# Fitting a nanobody to PilI

A phenylalanine sits midway along a β-strand of PilI, a conjugative transfer protein from Enterobacteriaceae. Its aromatic ring stands out in a stretch that begins with a lysine and two arginines. This strand, a neighboring helix and the end of the chain form most of the site considered here.

Target sequence: MPQQHPGRLQILVVDAHCKRRLFSTKTPTDPDELARRFCTPDNCLVVVLRDNRFLFRLERAPGSHCRWHKGSSSRHQHLQDWLS

Starting nanobody (VHH): EVQLVESGGGLVQPGGSLRLSCAASGFPSFRVIKIGWVRRAPGKGEELVARINPNDGSTSYADSVKGRFTISADISKNTAYLQMNSLRVEDTAVYYCARRQEIPTDDNIWVIYWGQGTLVTVSS

Backbone model:
């Protein structure tokens, strides 16, 4: 673990009511592992970035409470972390 | 339940003034790191307009609003304000209050919440 810090991980979570929250951390962690903690029935979309650059998204499957699909579409690659 | 409620938007002529308010409720008594206003104009992305660190009072503004807009916060009322003077047509947007708050977890996570927005229309 003597490597330089991996950068800021950002997780945009959109709930079932289209409300959004942005979580941000510099703590070293596996991005997929952290993002899947937000894959709950209350949420419908999780977008993961590092230093404002898109990594992947998790989308809840239509008609499912628990199935999530990982996507590589960069629809949100320009999310700005303006309150950091 | 955590809520941020913006108010004070409306229709105003160019050169006019508006004061936006952002009332926070339902938040745990964790430290508030920053409060800001973000706007989304038709056909455009989000733009940070102003931010304040409520702990030391320091502020920052977008170049497009410097000298015209003033952000302030009243910690005792859990409310932030945006005074908007000398309004221009290009200030037309939905204005969102945003609040960055610490979350006490082992991961050193902080979180930003947004309100539902208040519409400001500047039109002659």

All structures and binding effects described here are computed rather than measured. Numbering runs sequentially along each chain and follows no antibody scheme.

At the start, the binder's third complementarity-determining loop (CDR3) lies along target Arg20 to Thr25, while other binder residues surround target Trp82, Leu83 and Ser84. Each round makes one or more swaps in the parent, the best binder so far, and is judged against it.

## Round 1

Ile109→Leu + Tyr113→Gly sends computed binding sharply down. In the parent, Ile109 rests against target Phe23 and Tyr113 against target Arg21, but the variant cannot be placed reliably. Glycine removes a whole ring and loosens the backbone, a plausible cost, although the two swaps are not separated here.

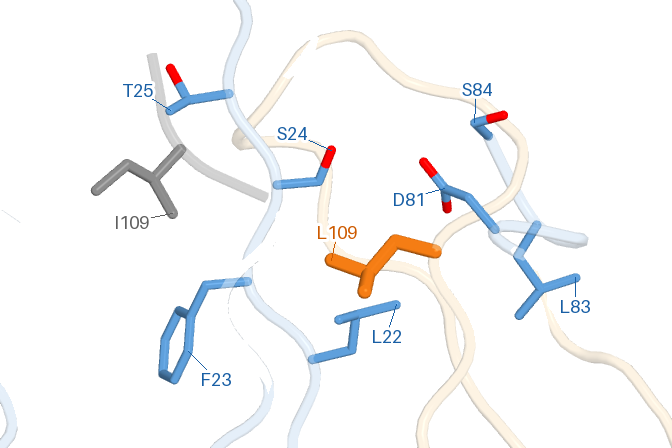
Ile109→Leu is shown with the old side chain gray, the new one orange, and target residues, including Phe23 and Thr25, blue. The close-ups each come from a single predicted structure, whose polar contacts are dashed; the discussion ignores those that don't recur across predictions.

## Round 2

Asp107→Pro + Tyr113→Phe is predicted to diminish binding. The parent's Asp107, in CDR3, forms a salt bridge with target Arg37 and backbone hydrogen bonds with target Thr25 and Thr27. Proline removes the charge and restricts the loop, while phenylalanine drops the hydroxyl at 113. Either could explain why no dependable complex emerges.

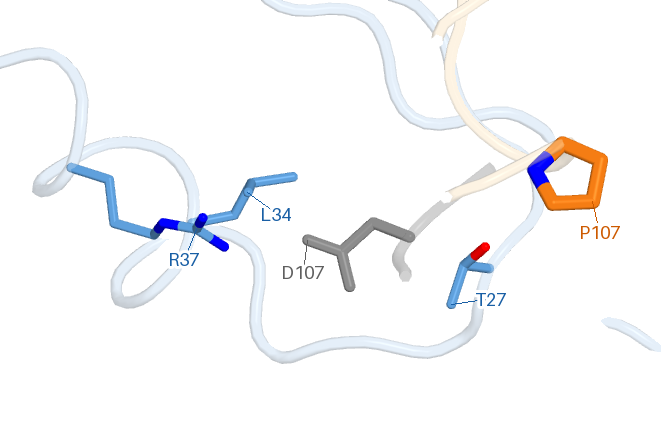
Asp107→Pro is overlaid on the parent's pose beside target Thr27, Leu34 and Arg37.

## Round 3

With Ala98→Gly + Arg100→Leu, predicted affinity decreases steeply. Both positions lie early in CDR3, where Ala98 touches target Trp82 and Leu83, and Arg100 hydrogen-bonds to the backbone of target Leu83 and Ser84. A leucine side chain cannot make those bonds, and glycine offers less surface. The variant's placement is uncertain, so these causes are inferred.

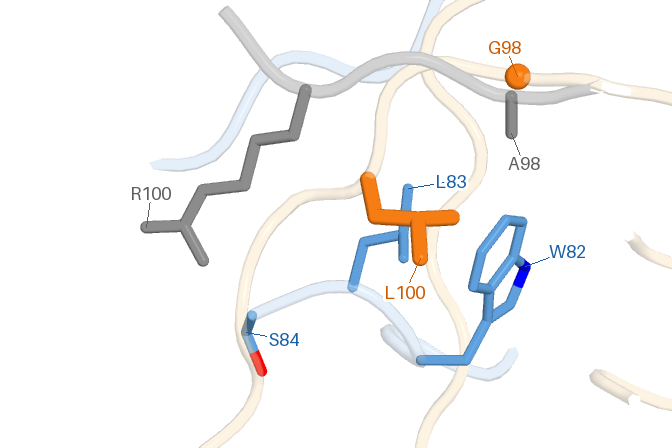
Ala98→Gly + Arg100→Leu is overlaid near target Trp82, Leu83 and Ser84.

## Round 4

Arg100→Trp is strongly disfavored by the calculation. This swap alone leaves the binder without a well-defined position. Neither leucine nor tryptophan offers arginine's positive charge and multiple hydrogen-bond donors, which probably suit the backbone oxygens at the target's chain end.

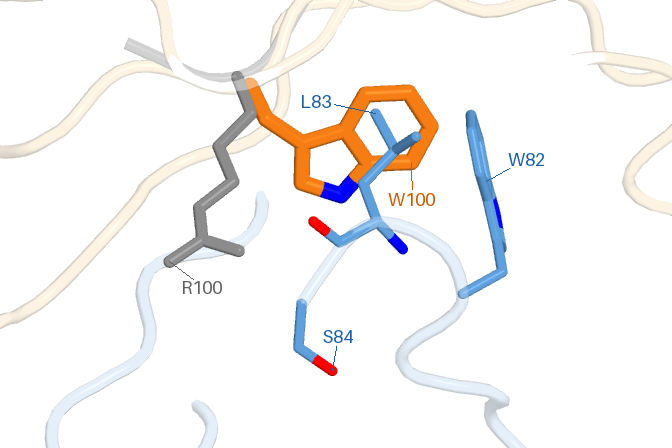
Arg100→Trp appears on the parent's pose with target Trp82, Leu83 and Ser84.

## Round 5

Asp107→Gly + Ile109→Gln leaves computed binding about level, and the parent stays. The salt bridge to target Arg37 and position 109's contact with target Phe23 disappear. In exchange, Gly107 pairs with the backbone of target Lys26, Gln109 hydrogen-bonds to target Thr25 and Thr27, and binder Asn108 and Trp110 gain contacts with target Arg8 and Leu22, respectively. The gains appear to offset the losses.

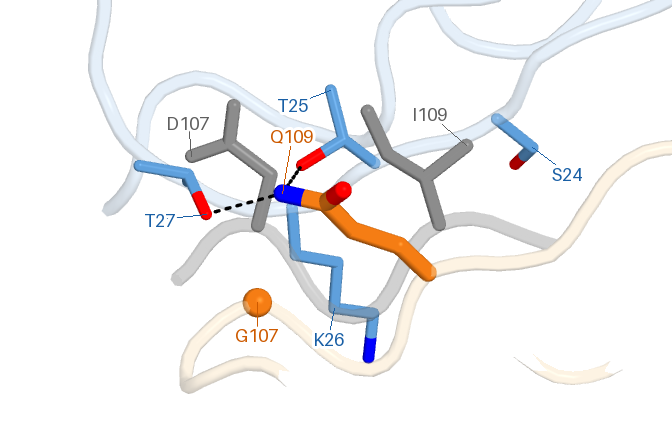
Asp107→Gly + Ile109→Gln is drawn alongside target Ser24 through Thr27.

## Round 6

Computed binding goes far down with Ile112→Val + Tyr113→Trp. The parent's Ile112 pairs backbone to backbone with target Leu22 and nestles against target Leu22 and Leu83. Valine may leave a gap there, or tryptophan may fit poorly against target Arg21. The modelled complex is too uncertain to say.

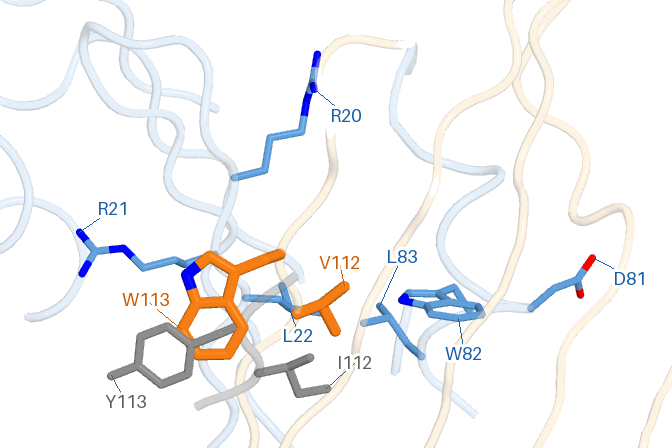
Ile112→Val + Tyr113→Trp is shown near target Arg21, Leu22 and Leu83.

## Round 7

The calculation disfavors Arg51→Phe + Arg99→Lys. Binder Arg51, in CDR2, hydrogen-bonds to the backbone of target Trp82 and touches target Leu83, which Arg99 of CDR3 only grazes. Phenylalanine cannot supply that bond, a possible cause, but the swaps come together and yield no trustworthy arrangement.

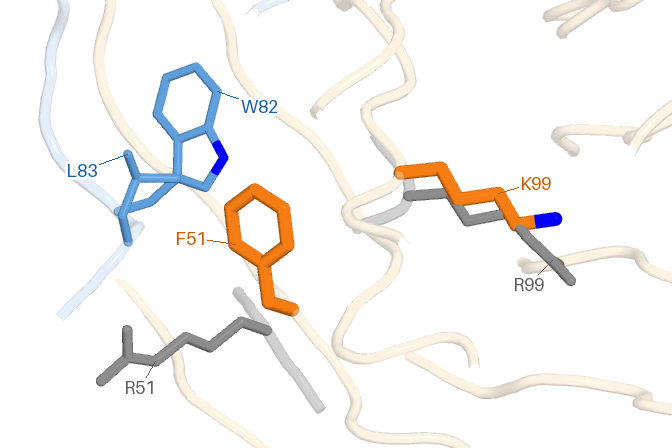
Arg51→Phe + Arg99→Lys appears with target Trp82 and Leu83.

## Round 8

Ile109→Phe + Tyr113→Gln is predicted to diminish binding greatly. It puts a bulkier group beside target Phe23 and replaces the ring against target Arg21 with a flexible amide. The binder's position is unresolved, and either change could be responsible.

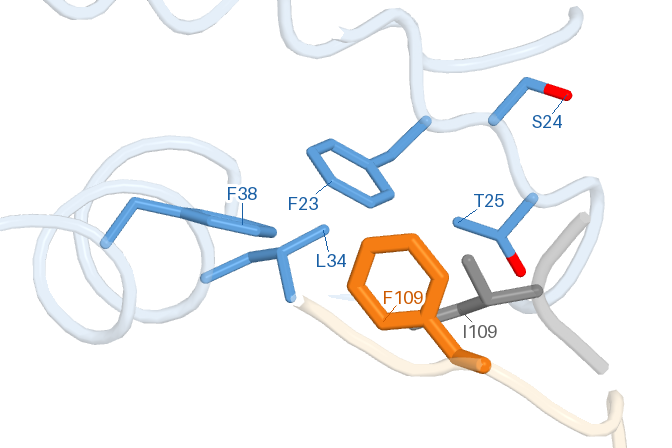
Ile109→Phe is drawn with target Phe23, Thr25, Leu34 and Phe38.

## Round 9

After Tyr113→Met alone, predicted affinity decreases sharply. No reliable complex results, although methionine is large and hydrophobic. Target Arg21 probably prefers a flat aromatic face, which can lie against its guanidinium group. Shape may count too, since among the earlier pairs the one with Phe113 loses less than the one with Trp113.

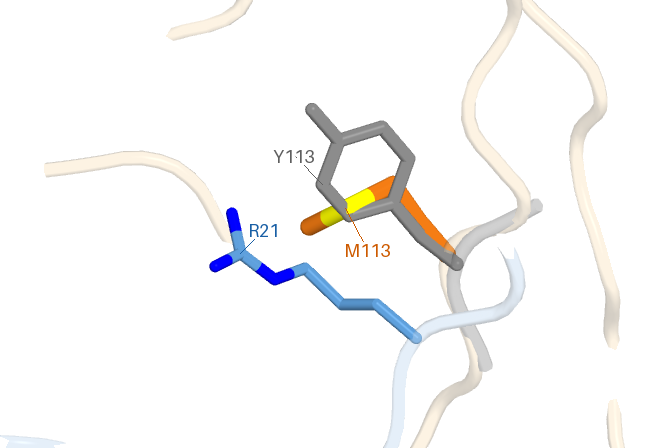
Tyr113→Met is overlaid beside target Arg21.

## Round 10

Trp110→Tyr is predicted to boost binding, and the variant becomes the parent. The smaller ring keeps this CDR3 position's contacts with target Arg8 and Ser24, and the backbone bond to Ser24 persists. Its contact with target Ser84 goes, as do those of binder Arg51 with target Leu83 and binder Ile103 with target Phe23. These losses do not explain the improvement.

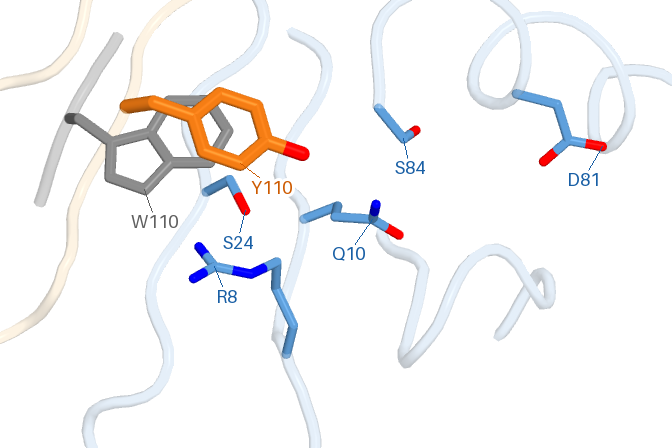
Trp110→Tyr is shown among target Arg8, Ser24 and Ser84.

## Round 11

With Val111→Tyr, computed binding goes down steeply. Val111 sits against target Phe23, between two binder residues that pair with the target's backbone. Compact, β-branched valine suits such a strand, and a large ring may not fit, though the variant gives no clear structure to confirm this.

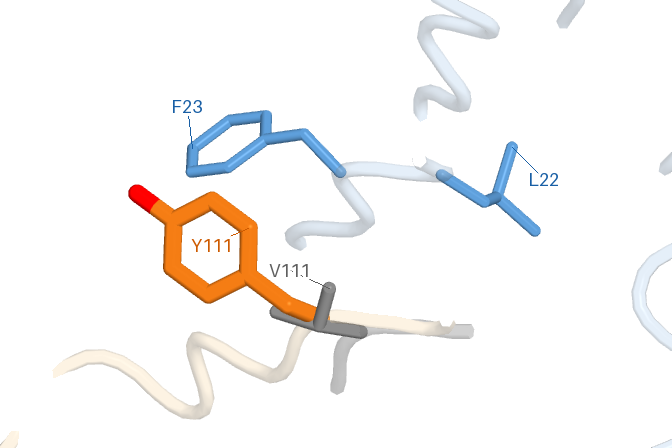
Val111→Tyr appears next to target Leu22 and Phe23.

## Round 12

Ala98→Phe is heavily disfavored by the calculation. The parent's small methyl group already touches target Trp82, so a phenyl ring probably crowds this arrangement. No convincing alternative placement appears.

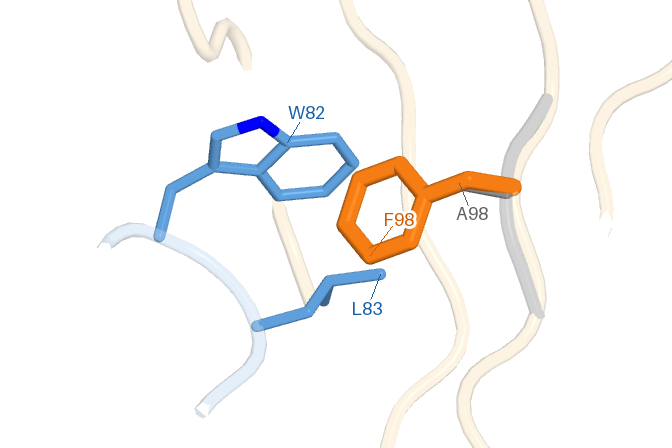
Ala98→Phe is overlaid near target Trp82 and Leu83.

## Round 13

Tyr110→Pro brings a large decrease in predicted affinity. Tyr110 pairs with the backbone of target Ser24, whereas proline lacks an amide hydrogen and fits poorly within strands. Broken pairing is a likely reason that the variant cannot be positioned with confidence.

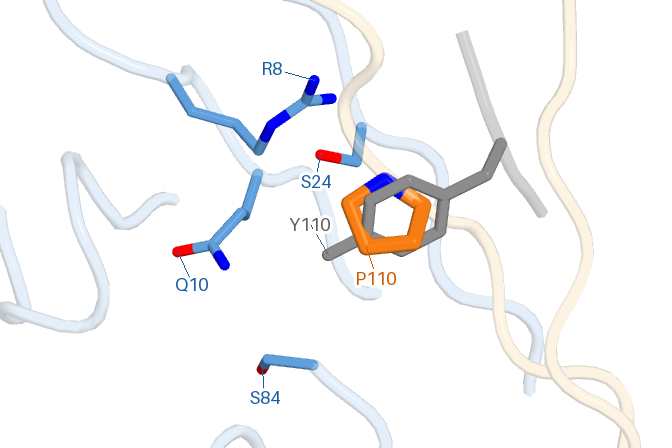
Tyr110→Pro is drawn on the parent's pose with target Arg8 and Ser24.

## Round 14

Ile109→Leu + Tyr110→Phe leaves predicted affinity essentially unchanged, and neither swap is kept. Phe110 retains the backbone bond to target Ser24 but loses the packing against target Arg8 and Ser24. Leu109 settles against target Thr25, which Ile109 only brushes in this parent, and nearby loop residues gain contacts with target Phe23, Thr25 and Arg37. The changes seem to cancel.

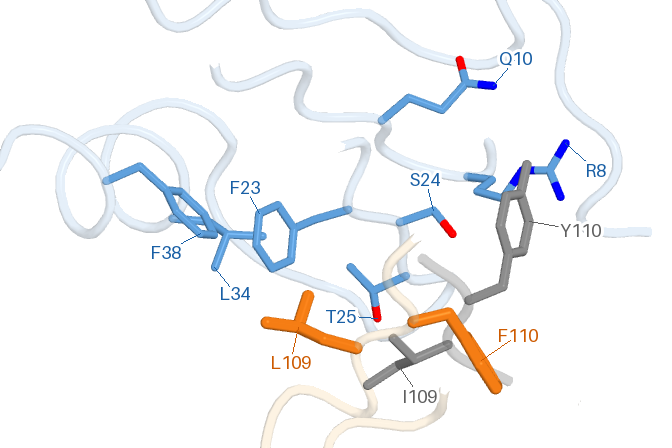
Ile109→Leu + Tyr110→Phe is shown with target Arg8, Phe23, Ser24 and Thr25.

## Round 15

Computed binding goes up with Ala98→Tyr + Asn108→Phe, and both swaps carry forward. Asn108 of CDR3 scarcely reaches the target, but Phe108 lies against target Phe23, Thr25, Leu34 and Phe38, a largely hydrophobic patch between strand and helix.

The binder also shifts. Its Ile103 regains target Phe23, and its Asp107 engages target Leu34 and Arg37, while its Lys34 and Val38 let go of the target's chain end. Tyr98 makes no lasting contact, so the shift may explain why a ring is tolerated here but not in round 12. Phe108 is a plausible source of the gain, but neither swap is tested alone.

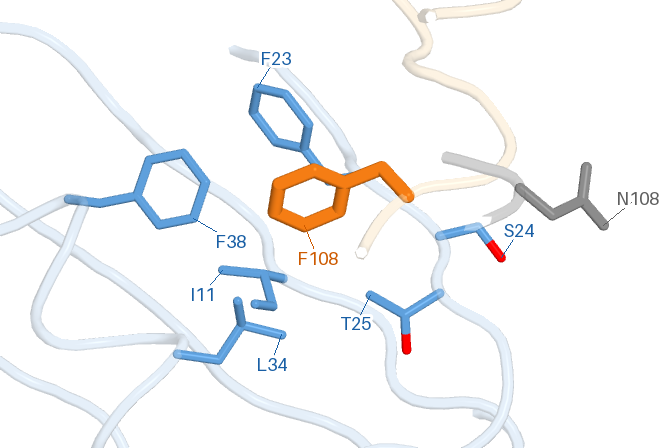
Asn108→Phe is drawn in the new pose with target Phe23, Thr25, Leu34 and Phe38.

## Round 16

Phe108→Tyr is predicted to diminish binding. The ring still meets target Phe23 and Thr25 but loses target Leu34 and Phe38, and binder Ile103 leaves target Phe23. A hydroxyl is costly to bury without a hydrogen-bond partner, which may keep tyrosine from settling into this patch.

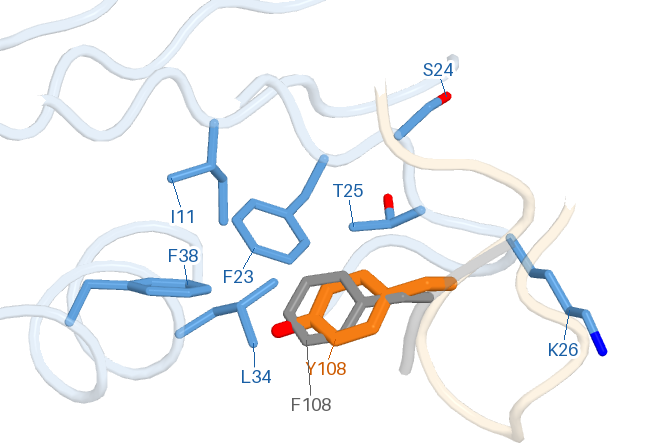
Phe108→Tyr appears among target Phe23, Thr25, Leu34 and Phe38.

## Round 17

With Tyr110→Asn, predicted affinity increases, giving a new parent. Asn110 gives up the packing against target Ser24 but keeps the backbone bond, and binder Ile109 gains contact with target Arg8. A salt bridge from binder Glu1 to target Lys19 is lost. Position 110 seems to contribute mainly through its backbone, and a smaller, polar side chain may let its neighbor settle.

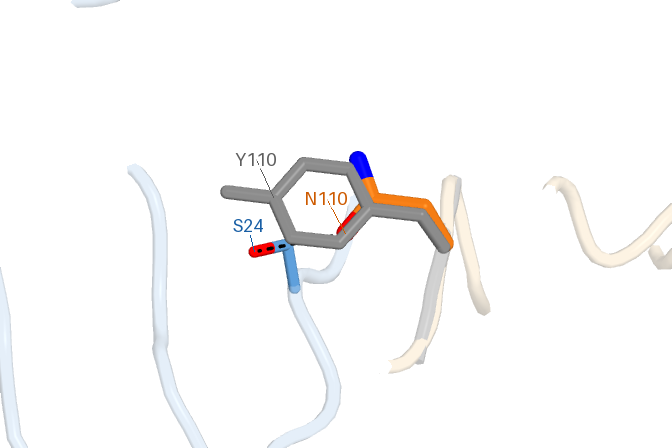
Tyr110→Asn is shown opposite target Ser24.

## Round 18

Ile112→Asp is disfavored by the calculation. The backbone bond to target Leu22 survives, but the side-chain contact is lost, along with a hydrogen bond between binder Glu46 and target Gln80. A carboxylate is a poor partner for leucine, suggesting that this position needs hydrophobic contact as well as pairing.

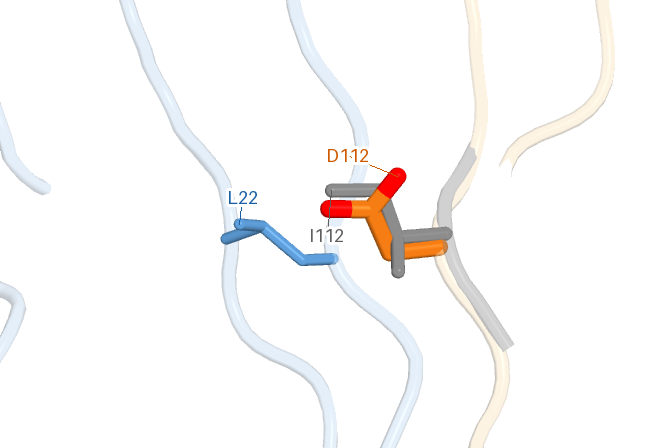
Ile112→Asp is drawn beside target Leu22.

## Round 19

Val111→Met drives computed binding far down. The parent's valine touches target Phe23, while the variant has no dependable placement. Flexible methionine thus fares like rigid tyrosine, which suggests that this spot calls for a short, β-branched residue.

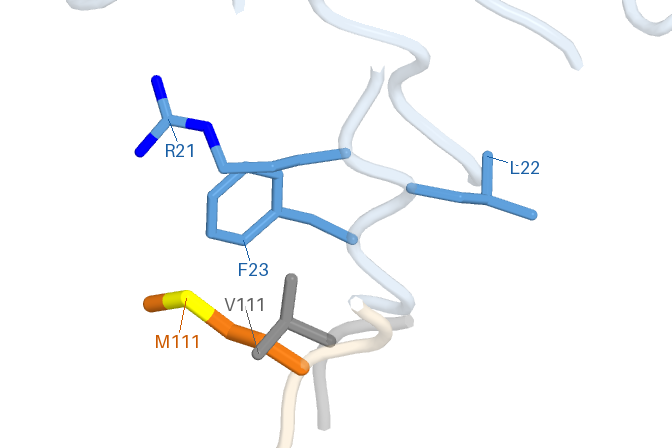
Val111→Met is overlaid near target Arg21, Leu22 and Phe23.

## What PilI wants from a binder

The best design comes from round 17 and carries Ala98→Tyr + Asn108→Phe + Trp110→Asn relative to the start. Its predicted binding is far better than the starting nanobody's, and its interface is modelled with moderate confidence.

Final sequence: EVQLVESGGGLVQPGGSLRLSCAASGFPSFRVIKIGWVRRAPGKGEELVARINPNDGSTSYADSVKGRFTISADISKNTAYLQMNSLRVEDTAVYYCYRRQEIPTDDFINVIYWGQGTLVTVSS

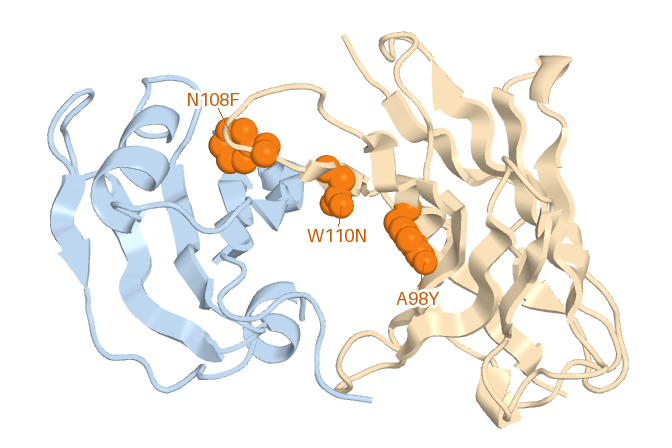
The final complex shows the target in pale blue and the binder in pale orange, with side chains that differ from the start as orange spheres.

The predictions favor a CDR3 that pairs with the target's strand, joining binder positions 110 and 112 to the backbone of target Ser24 and Leu22. Along that strand they favor a small polar residue at 110, compact valine at 111 against target Phe23, hydrophobic isoleucine at 112 against target Leu22, and tyrosine at 113 against target Arg21. At 108 they favor a nonpolar ring that reaches target Leu34 and Phe38.

Binder Ile103 and framework residues Arg40, Glu46 and Trp114 add contacts but are untested, while positions 107 and 109 accept some changes. Arg100 matters in the starting arrangement, although it is absent from the final interface.

The calculations argue against proline at 110, longer side chains at 111, a negative charge at 112, loss of the ring at 113 and a hydroxyl on the ring at 108. A ring at 98 is favored only in the variant that also gains Phe108 and shifts on the target.